Researcher: A loop lysine on the target, a GNAT family N-acetyltransferase, has acidic, aromatic and basic side chains of an 82-residue minibinder gathered around it.

The target sequence is MLSISEATTNEQLDAVRTLIRTFVAWHRQRHNEDLALIDQYFDAKDFEAELAGLPGKYAPAKRGWLLLATYDGQAAGCVALREIDTQRCEMKRMFVYPEFQGKKVGRGLAETLIGEAKSLGYSTMLLDTSYRQVEALSLYASMGFKKIDPYYELPPELTNWLVFMQLSL

The starting binder is MKTYIQEWRDMDGDDVELYADEDINLYYKTADGKFHEFDPEFVIGYGEPYLAFLKKEADAGNPRAIKSYKEFKKKYDEAMSQ

Structure prediction before any mutation:
């Protein structure tokens, strides 16, 4: 049975850290033609600092939200919300363990995060992901996300590798 | 009329099928049978079947496919040359 809740305990935050590390390892293995881009996007120093400081920018005090999904009591997936400004938020760090795919975990996480973003008064949810992530892009498009131009500055090599999307809330 | 191009599973394991209409607008069809507009940039990473479809349509003289083939092939070749 799918359960989605805020990650607040040390155990829950450790489960999220493991999920996010597993995502990067999975991405590197599956899309190994892009290793340099993956390593540039997930800069090791910044990435480890983010994980060490969770919930960090995803904390409710920062108008963020960090979600953990469990399926039959096992950690299954995560997603995060961060504030860009008073009207715009960003979905980040979506990952579902492959063994839990096909159980609507990713959709459940995204729907819950969208609901929380609406409750917090955001009018726009933004995201970026590599064009290699066709499964995630398909899910987001089915939820009404539309492609947009980049919403922050990037080196050109990353700009050509990423797809940016938005959802009106 | 929409023509089937390729399929994959989305993040939740649902079947997703990619189609194009006669003007080479892209759609994907979800398991509930609904069509959603789809940007070709979203398939650059898995774009070989779409590129082959465009080549076939361009060779058949479809002017929209000729344009789309040139544009997508440029992006696809750049992505594969990393």
């Amino acid at each position: 049975m799918l359960s989605i809740s805020e990650a607040t305990t040390n155990e829950q935050l450790d489960a999220v850290r493991t999920l996010i590390r597993t995502f990067v390892a999975w991405h590197r293995q599956r899309h190994n033609e892009d290793l340099a881009l993956i390593d540039q996007y997930f800069d090791a120093k910044d990435f480890e600092a983010e994980l060490a400081g969770l919930p960090g920018k995803y904390a409710p005090a920062k108008r963020g939200w960090l979600l953990l999904a469990t399926y039959d009591g096992q950690a299954a997936g995560c997603v995060a919300l961060r504030e860009i400004d008073t009207q715009r938020c960003e979905m980040k760090r979506m990952f579902v363990y492959p063994e839990f795919q096909g159980k609507k975990v990713g959709r459940g996480l995204a729907e819950t995060l969208i609901g929380e973003a609406k409750s917090l008064g955001y009018s726009t949810m933004l995201l970026d992901t590599s064009y290699r992530q066709v499964e995630a892009l398909s899910l987001y498009a089915s939820m009404g996300f539309k492609k947009i131009d980049p919403y922050y500055e990037l080196p050109p090599e990353l700009t050509n590798w990423l797809v940016f999307m938005q959802l009106s809330l | 009329m929409k023509t089937y191009i390729q399929e994959w599973r989305d993040m939740d394991g649902d079947d997703v099928e990619l189609y194009a209409d006669e003007d080479i607008n892209l759609y994907y069809k979800t398991a509930d049978g609904k069509f959603h507009e789809f940007d070709p940039e979203f398939v650059i990473g898995y774009g070989e079947p779409y590129l082959a479809f465009l080549k076939k349509e361009a060779d058949a003289g479809n002017p929209r496919a000729i344009k789309s083939y040139k544009e997508f092939k440029k992006k696809y070749d750049e992505a594969m040359s990393q």

Modeller: All structures and binding effects here are model predictions, so experiments might show something different. Each variant is compared with the baseline, the best design so far.

Researcher: The binder's Ala79, in its third helix, rests against target Tyr131. With glutamine in place of Ala79, which binds more tightly, variant or baseline?

Modeller: The baseline is predicted to. The variant has no reliable pose, so the contacts cannot say why.

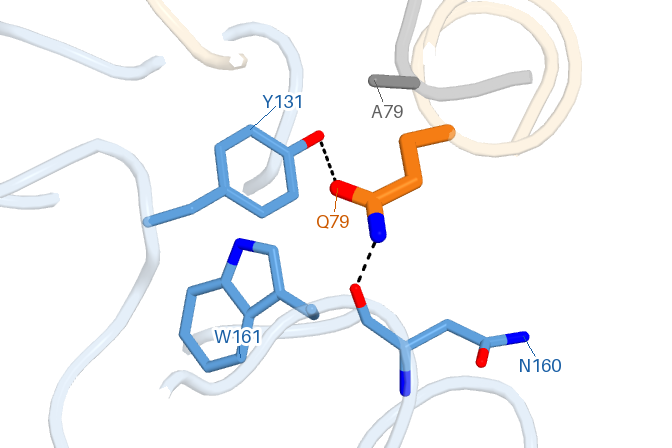
Glutamine (orange) replaces binder Ala79 (gray), with target Tyr131, Asn160 and Trp161 in blue. Dashes in these pictures mark polar contacts in a single prediction; the text follows the consensus of the predictions, so the two can differ.

Researcher: Ile44, in the binder's first helix, also meets target Tyr131. How would phenylalanine in place of Ile44 change engagement?

Modeller: It weakens predicted engagement. The ring may be too bulky, but without a dependable pose that is a guess.

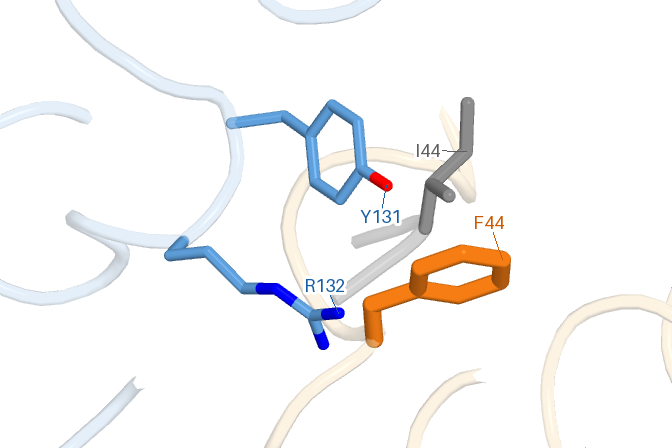
Phenylalanine replaces binder Ile44 near target Tyr131 and Arg132.

Researcher: Met80, in the binder's third helix, grazes target Arg132. Would glutamate in its place be a gain or a loss?

Modeller: Neither, by prediction. The variant's placement is uncertain, so a salt bridge to that arginine cannot be assumed.

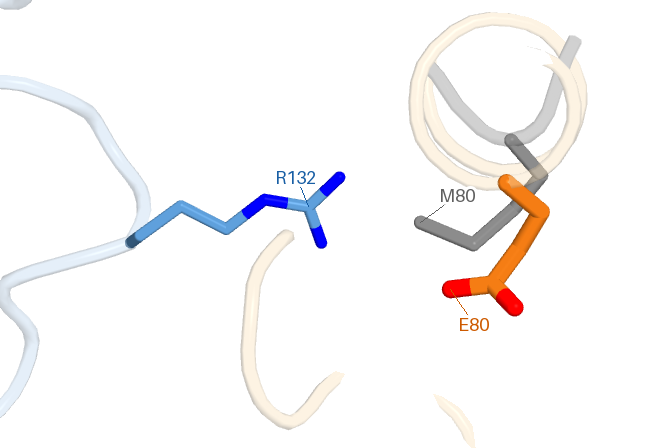
Glutamate replaces binder Met80 near target Arg132.

Researcher: Arg9, on the binder's first strand, scarcely reaches target Glu135. Does lysine in place of Arg9 bind more tightly than the baseline?

Modeller: It is predicted to, and this variant becomes the baseline. Lysine also only brushes Glu135, while binder Tyr46 now lies against that glutamate. The benefit may be indirect.

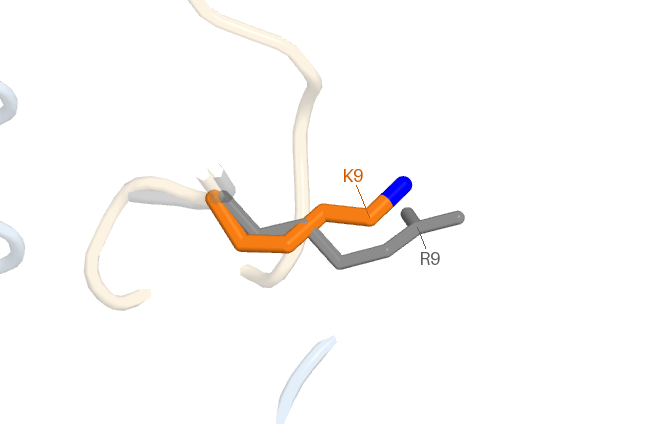
Lysine replaces binder Arg9, with no target residue near enough to draw.

Researcher: The binder's loop residue Met11 nestles among target Met94, Val96, Glu135, Ala136 and Leu139, with a backbone-to-backbone hydrogen bond to Glu135. How would histidine in its place affect engagement?

Modeller: It greatly weakens predicted engagement, and no trustworthy pose emerges. This largely nonpolar pocket probably suits a flexible, greasy chain better than a rigid, polar ring.

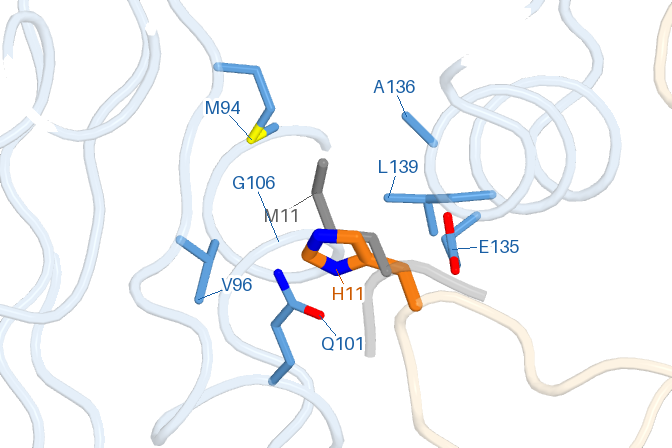
Histidine replaces binder Met11 near target Met94, Val96, Glu135, Ala136 and Leu139.

Researcher: Phe42, in the binder's first helix, covers target Leu137, Ala141, Lys147, Val163 and Met165. Is isoleucine in place of Phe42 a gain or a loss?

Modeller: A predicted loss. Isoleucine reaches only Leu137. Elsewhere, binder Asp12 loses a hydrogen bond to target Gly106, and binder Tyr46 its packing against target Glu135. Being hydrophobic seems insufficient without the ring's reach.

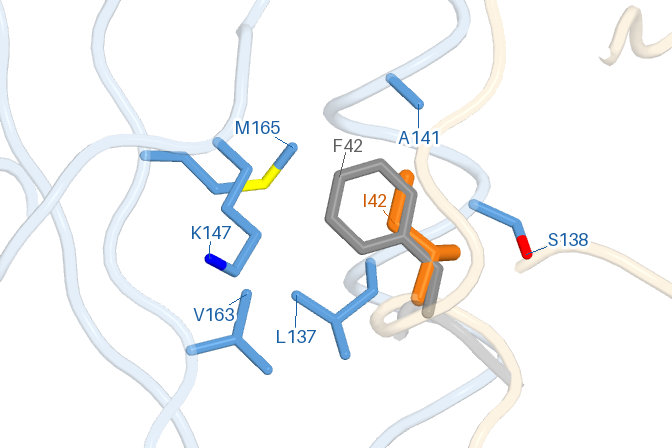
Isoleucine replaces binder Phe42 near target Leu137, Ala141, Lys147, Val163 and Met165.

Researcher: In this baseline, binder Ala79 touches target Tyr131, and its backbone hydrogen-bonds to target Arg132. With arginine in place of Ala79, which design binds more tightly?

Modeller: The variant is predicted to, so arginine is carried forward. It lies against Tyr131, bonds to it through its own backbone, and hydrogen-bonds to the backbone of target Asn160. Binder Met80 settles against Arg132, although binder Met11 loses packing on target Glu135 and binder Gln82 its bond to Tyr131. The longer chain may cover the tyrosine better.

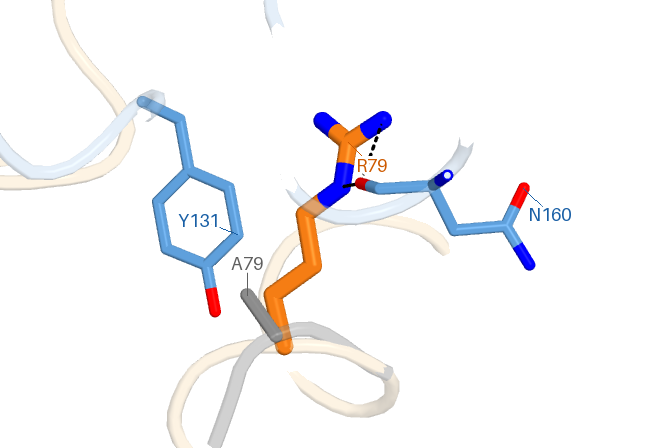
Arginine replaces binder Ala79 near target Tyr131 and Asn160.

Researcher: Tyr28, on the binder's third strand, leans on target Ser142. What does leucine in place of Tyr28 do to engagement?

Modeller: It greatly strengthens predicted engagement and joins the baseline. Leucine sits against target Ser138, binder His36 now touches Ser142 and bonds to its backbone, and binder Met11 regains its packing on target Glu135. A smaller side chain plausibly lets the sheet fit this target helix more closely.

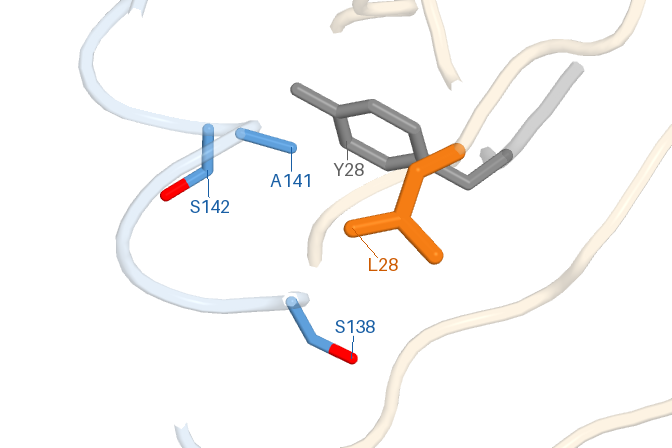
Leucine replaces binder Tyr28 near target Ser138, Ala141 and Ser142.

Researcher: Glu37, on the binder's fourth strand, forms a salt bridge with target Lys146. Would aspartate in its place help or hurt binding?

Modeller: Neither, in the predictions, so glutamate stays. The shorter acid keeps the bridge, which probably explains the tie.

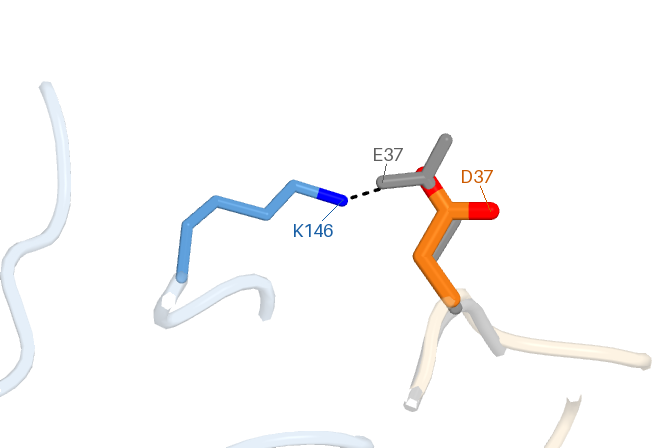
Aspartate replaces binder Glu37 near target Lys146.

Researcher: The binder's loop residue Tyr46 hydrogen-bonds to target Arg30 and Glu135 and lies against Val134 and Glu135. With lysine in place of Tyr46, which binds more tightly?

Modeller: Neither; their predicted binding looks equivalent, and tyrosine stays. Lysine keeps the Val134 contact and forms a salt bridge with Glu135, but brings positive charge near Arg30. Those effects may cancel.

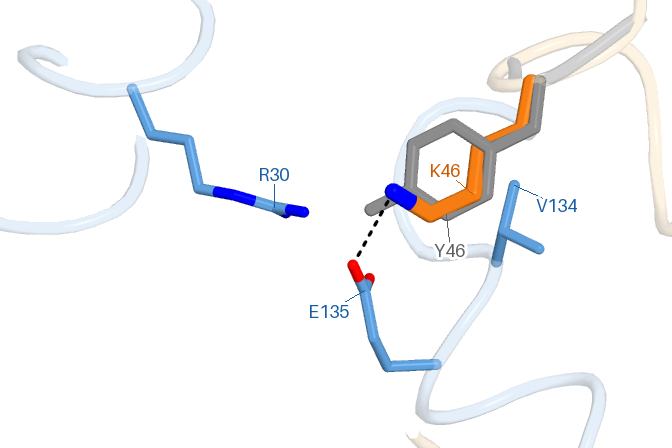
Lysine replaces binder Tyr46 near target Arg30, Val134 and Glu135.

Researcher: The binder's loop residue Asp12 hydrogen-bonds to the target backbone at Val105, Gly106 and Arg107, touches Lys104 and Gly106, and pairs backbones with Gly102. How would lysine in place of Asp12 change engagement?

Modeller: Predicted engagement falls sharply. The Gly102 bond survives, but the other hydrogen bonds go, and lysine presses against the similarly charged Arg107. Binder Met11 also loses its backbone bond to target Glu135. Aspartate probably caps the start of a target helix, where exposed backbone amides welcome negative charge.

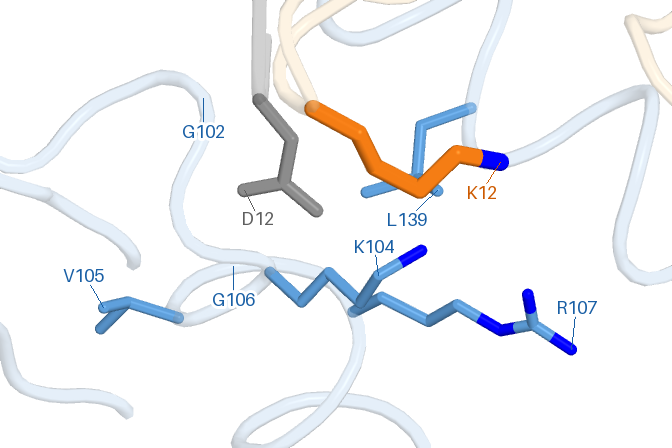
Lysine replaces binder Asp12 near target Gly102, Lys104, Val105, Gly106 and Arg107.

Researcher: Back at binder Glu37, paired with target Lys146, would tryptophan in its place be a gain or a loss?

Modeller: Neither is predicted, and the baseline stands. Tryptophan only skims target Ala141 and Lys146, while binder Phe38 gains contact with target Ser138. The bridge seems dispensable, or the new packing offsets its loss.

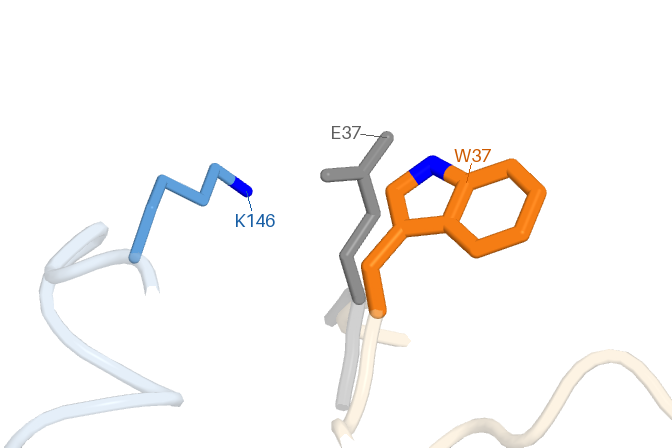
Tryptophan replaces binder Glu37 near target Lys146.

Researcher: Asp10, on the binder's first strand, lightly brushes target Glu135, Ser138 and Leu139. Compare leucine in place of Asp10 with the baseline: which holds the target more tightly?

Modeller: The baseline, by prediction. Yet leucine settles against Ser138 and Leu139, binder Trp8 and Phe38 gain packing on Ser138, and binder Asp12 forms a salt bridge with target Arg107. These added contacts leave the loss unexplained.

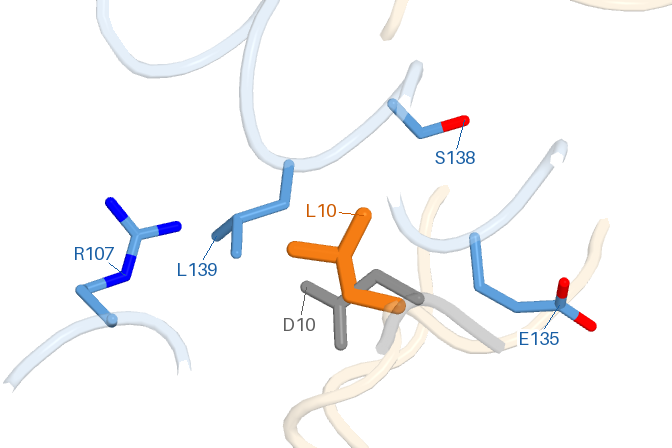
Leucine replaces binder Asp10 near target Arg107, Glu135, Ser138 and Leu139.

Researcher: Glu41, in the binder's first helix, lies along target Lys147 in a salt bridge. How would arginine in place of Glu41 alter engagement?

Modeller: Modelled engagement is far weaker. Arginine reaches target Tyr131 and bonds to the backbones of Asn160 and Leu162, but puts positive charge beside Lys147. Among other shifts, binder Phe42 loses target Ala141 and Lys147, and binder Arg79 nears target Arg132. Repulsion and disturbed packing probably outweigh the new bonds.

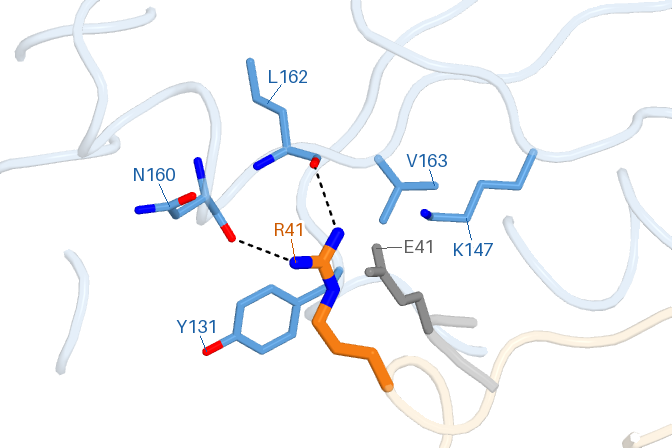
Arginine replaces binder Glu41 near target Tyr131, Lys147, Asn160 and Leu162.

Researcher: Binder Arg79 rests on target Tyr131 and hydrogen-bonds with it and Asn160. Is leucine in place of Arg79 a gain or a loss?

Modeller: Neither, as computed, so arginine stays. Leucine keeps the packing and backbone bond with Tyr131 but lacks the Asn160 bond, and binder Met80 loses its packing on target Arg132. Since glutamine fares worse than alanine in the starting design, length alone seems insufficient. Nonpolar surface against the tyrosine may matter more than charge.

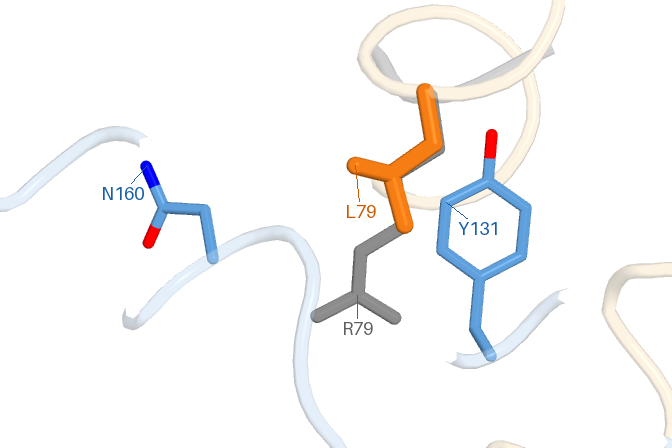
Leucine replaces binder Arg79 near target Tyr131 and Asn160.

Researcher: Which design ranks best overall?

Modeller: The one with lysine in place of Arg9, leucine in place of Tyr28 and arginine in place of Ala79. Its predicted binding is far better than the start's, and its interface is modelled with confidence.

Its sequence is MKTYIQEWKDMDGDDVELYADEDINLYLKTADGKFHEFDPEFVIGYGEPYLAFLKKEADAGNPRAIKSYKEFKKKYDERMSQ

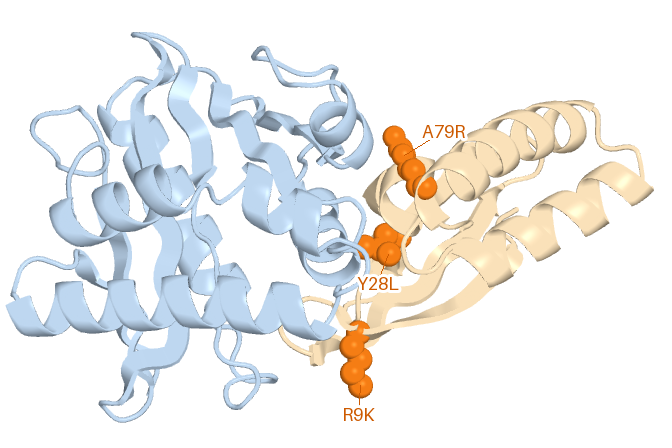
The final complex shows the target in pale blue and the binder in pale orange, with binder Lys9, Leu28 and Arg79 as orange spheres.

Researcher: What does this target want from a binder?

Modeller: The predictions favor a flexible, nonpolar Met11 in the pocket by target Met94 and Leu139, and an aromatic Phe42 spanning target Leu137, Val163 and Met165. They favor acids at binder position 12, against the target backbone from Val105 to Arg107, and at 41, beside target Lys147. On the binder they also prefer leucine to tyrosine at 28, lysine to arginine at 9, and arginine or leucine at 79, facing target Tyr131.

Binder positions 37, 46 and 80 tolerate the swaps tried. The predictions argue most strongly against positive charge at 12 or 41 and histidine at 11, and also against isoleucine at 42, phenylalanine at 44, glutamine at 79 and leucine at 10.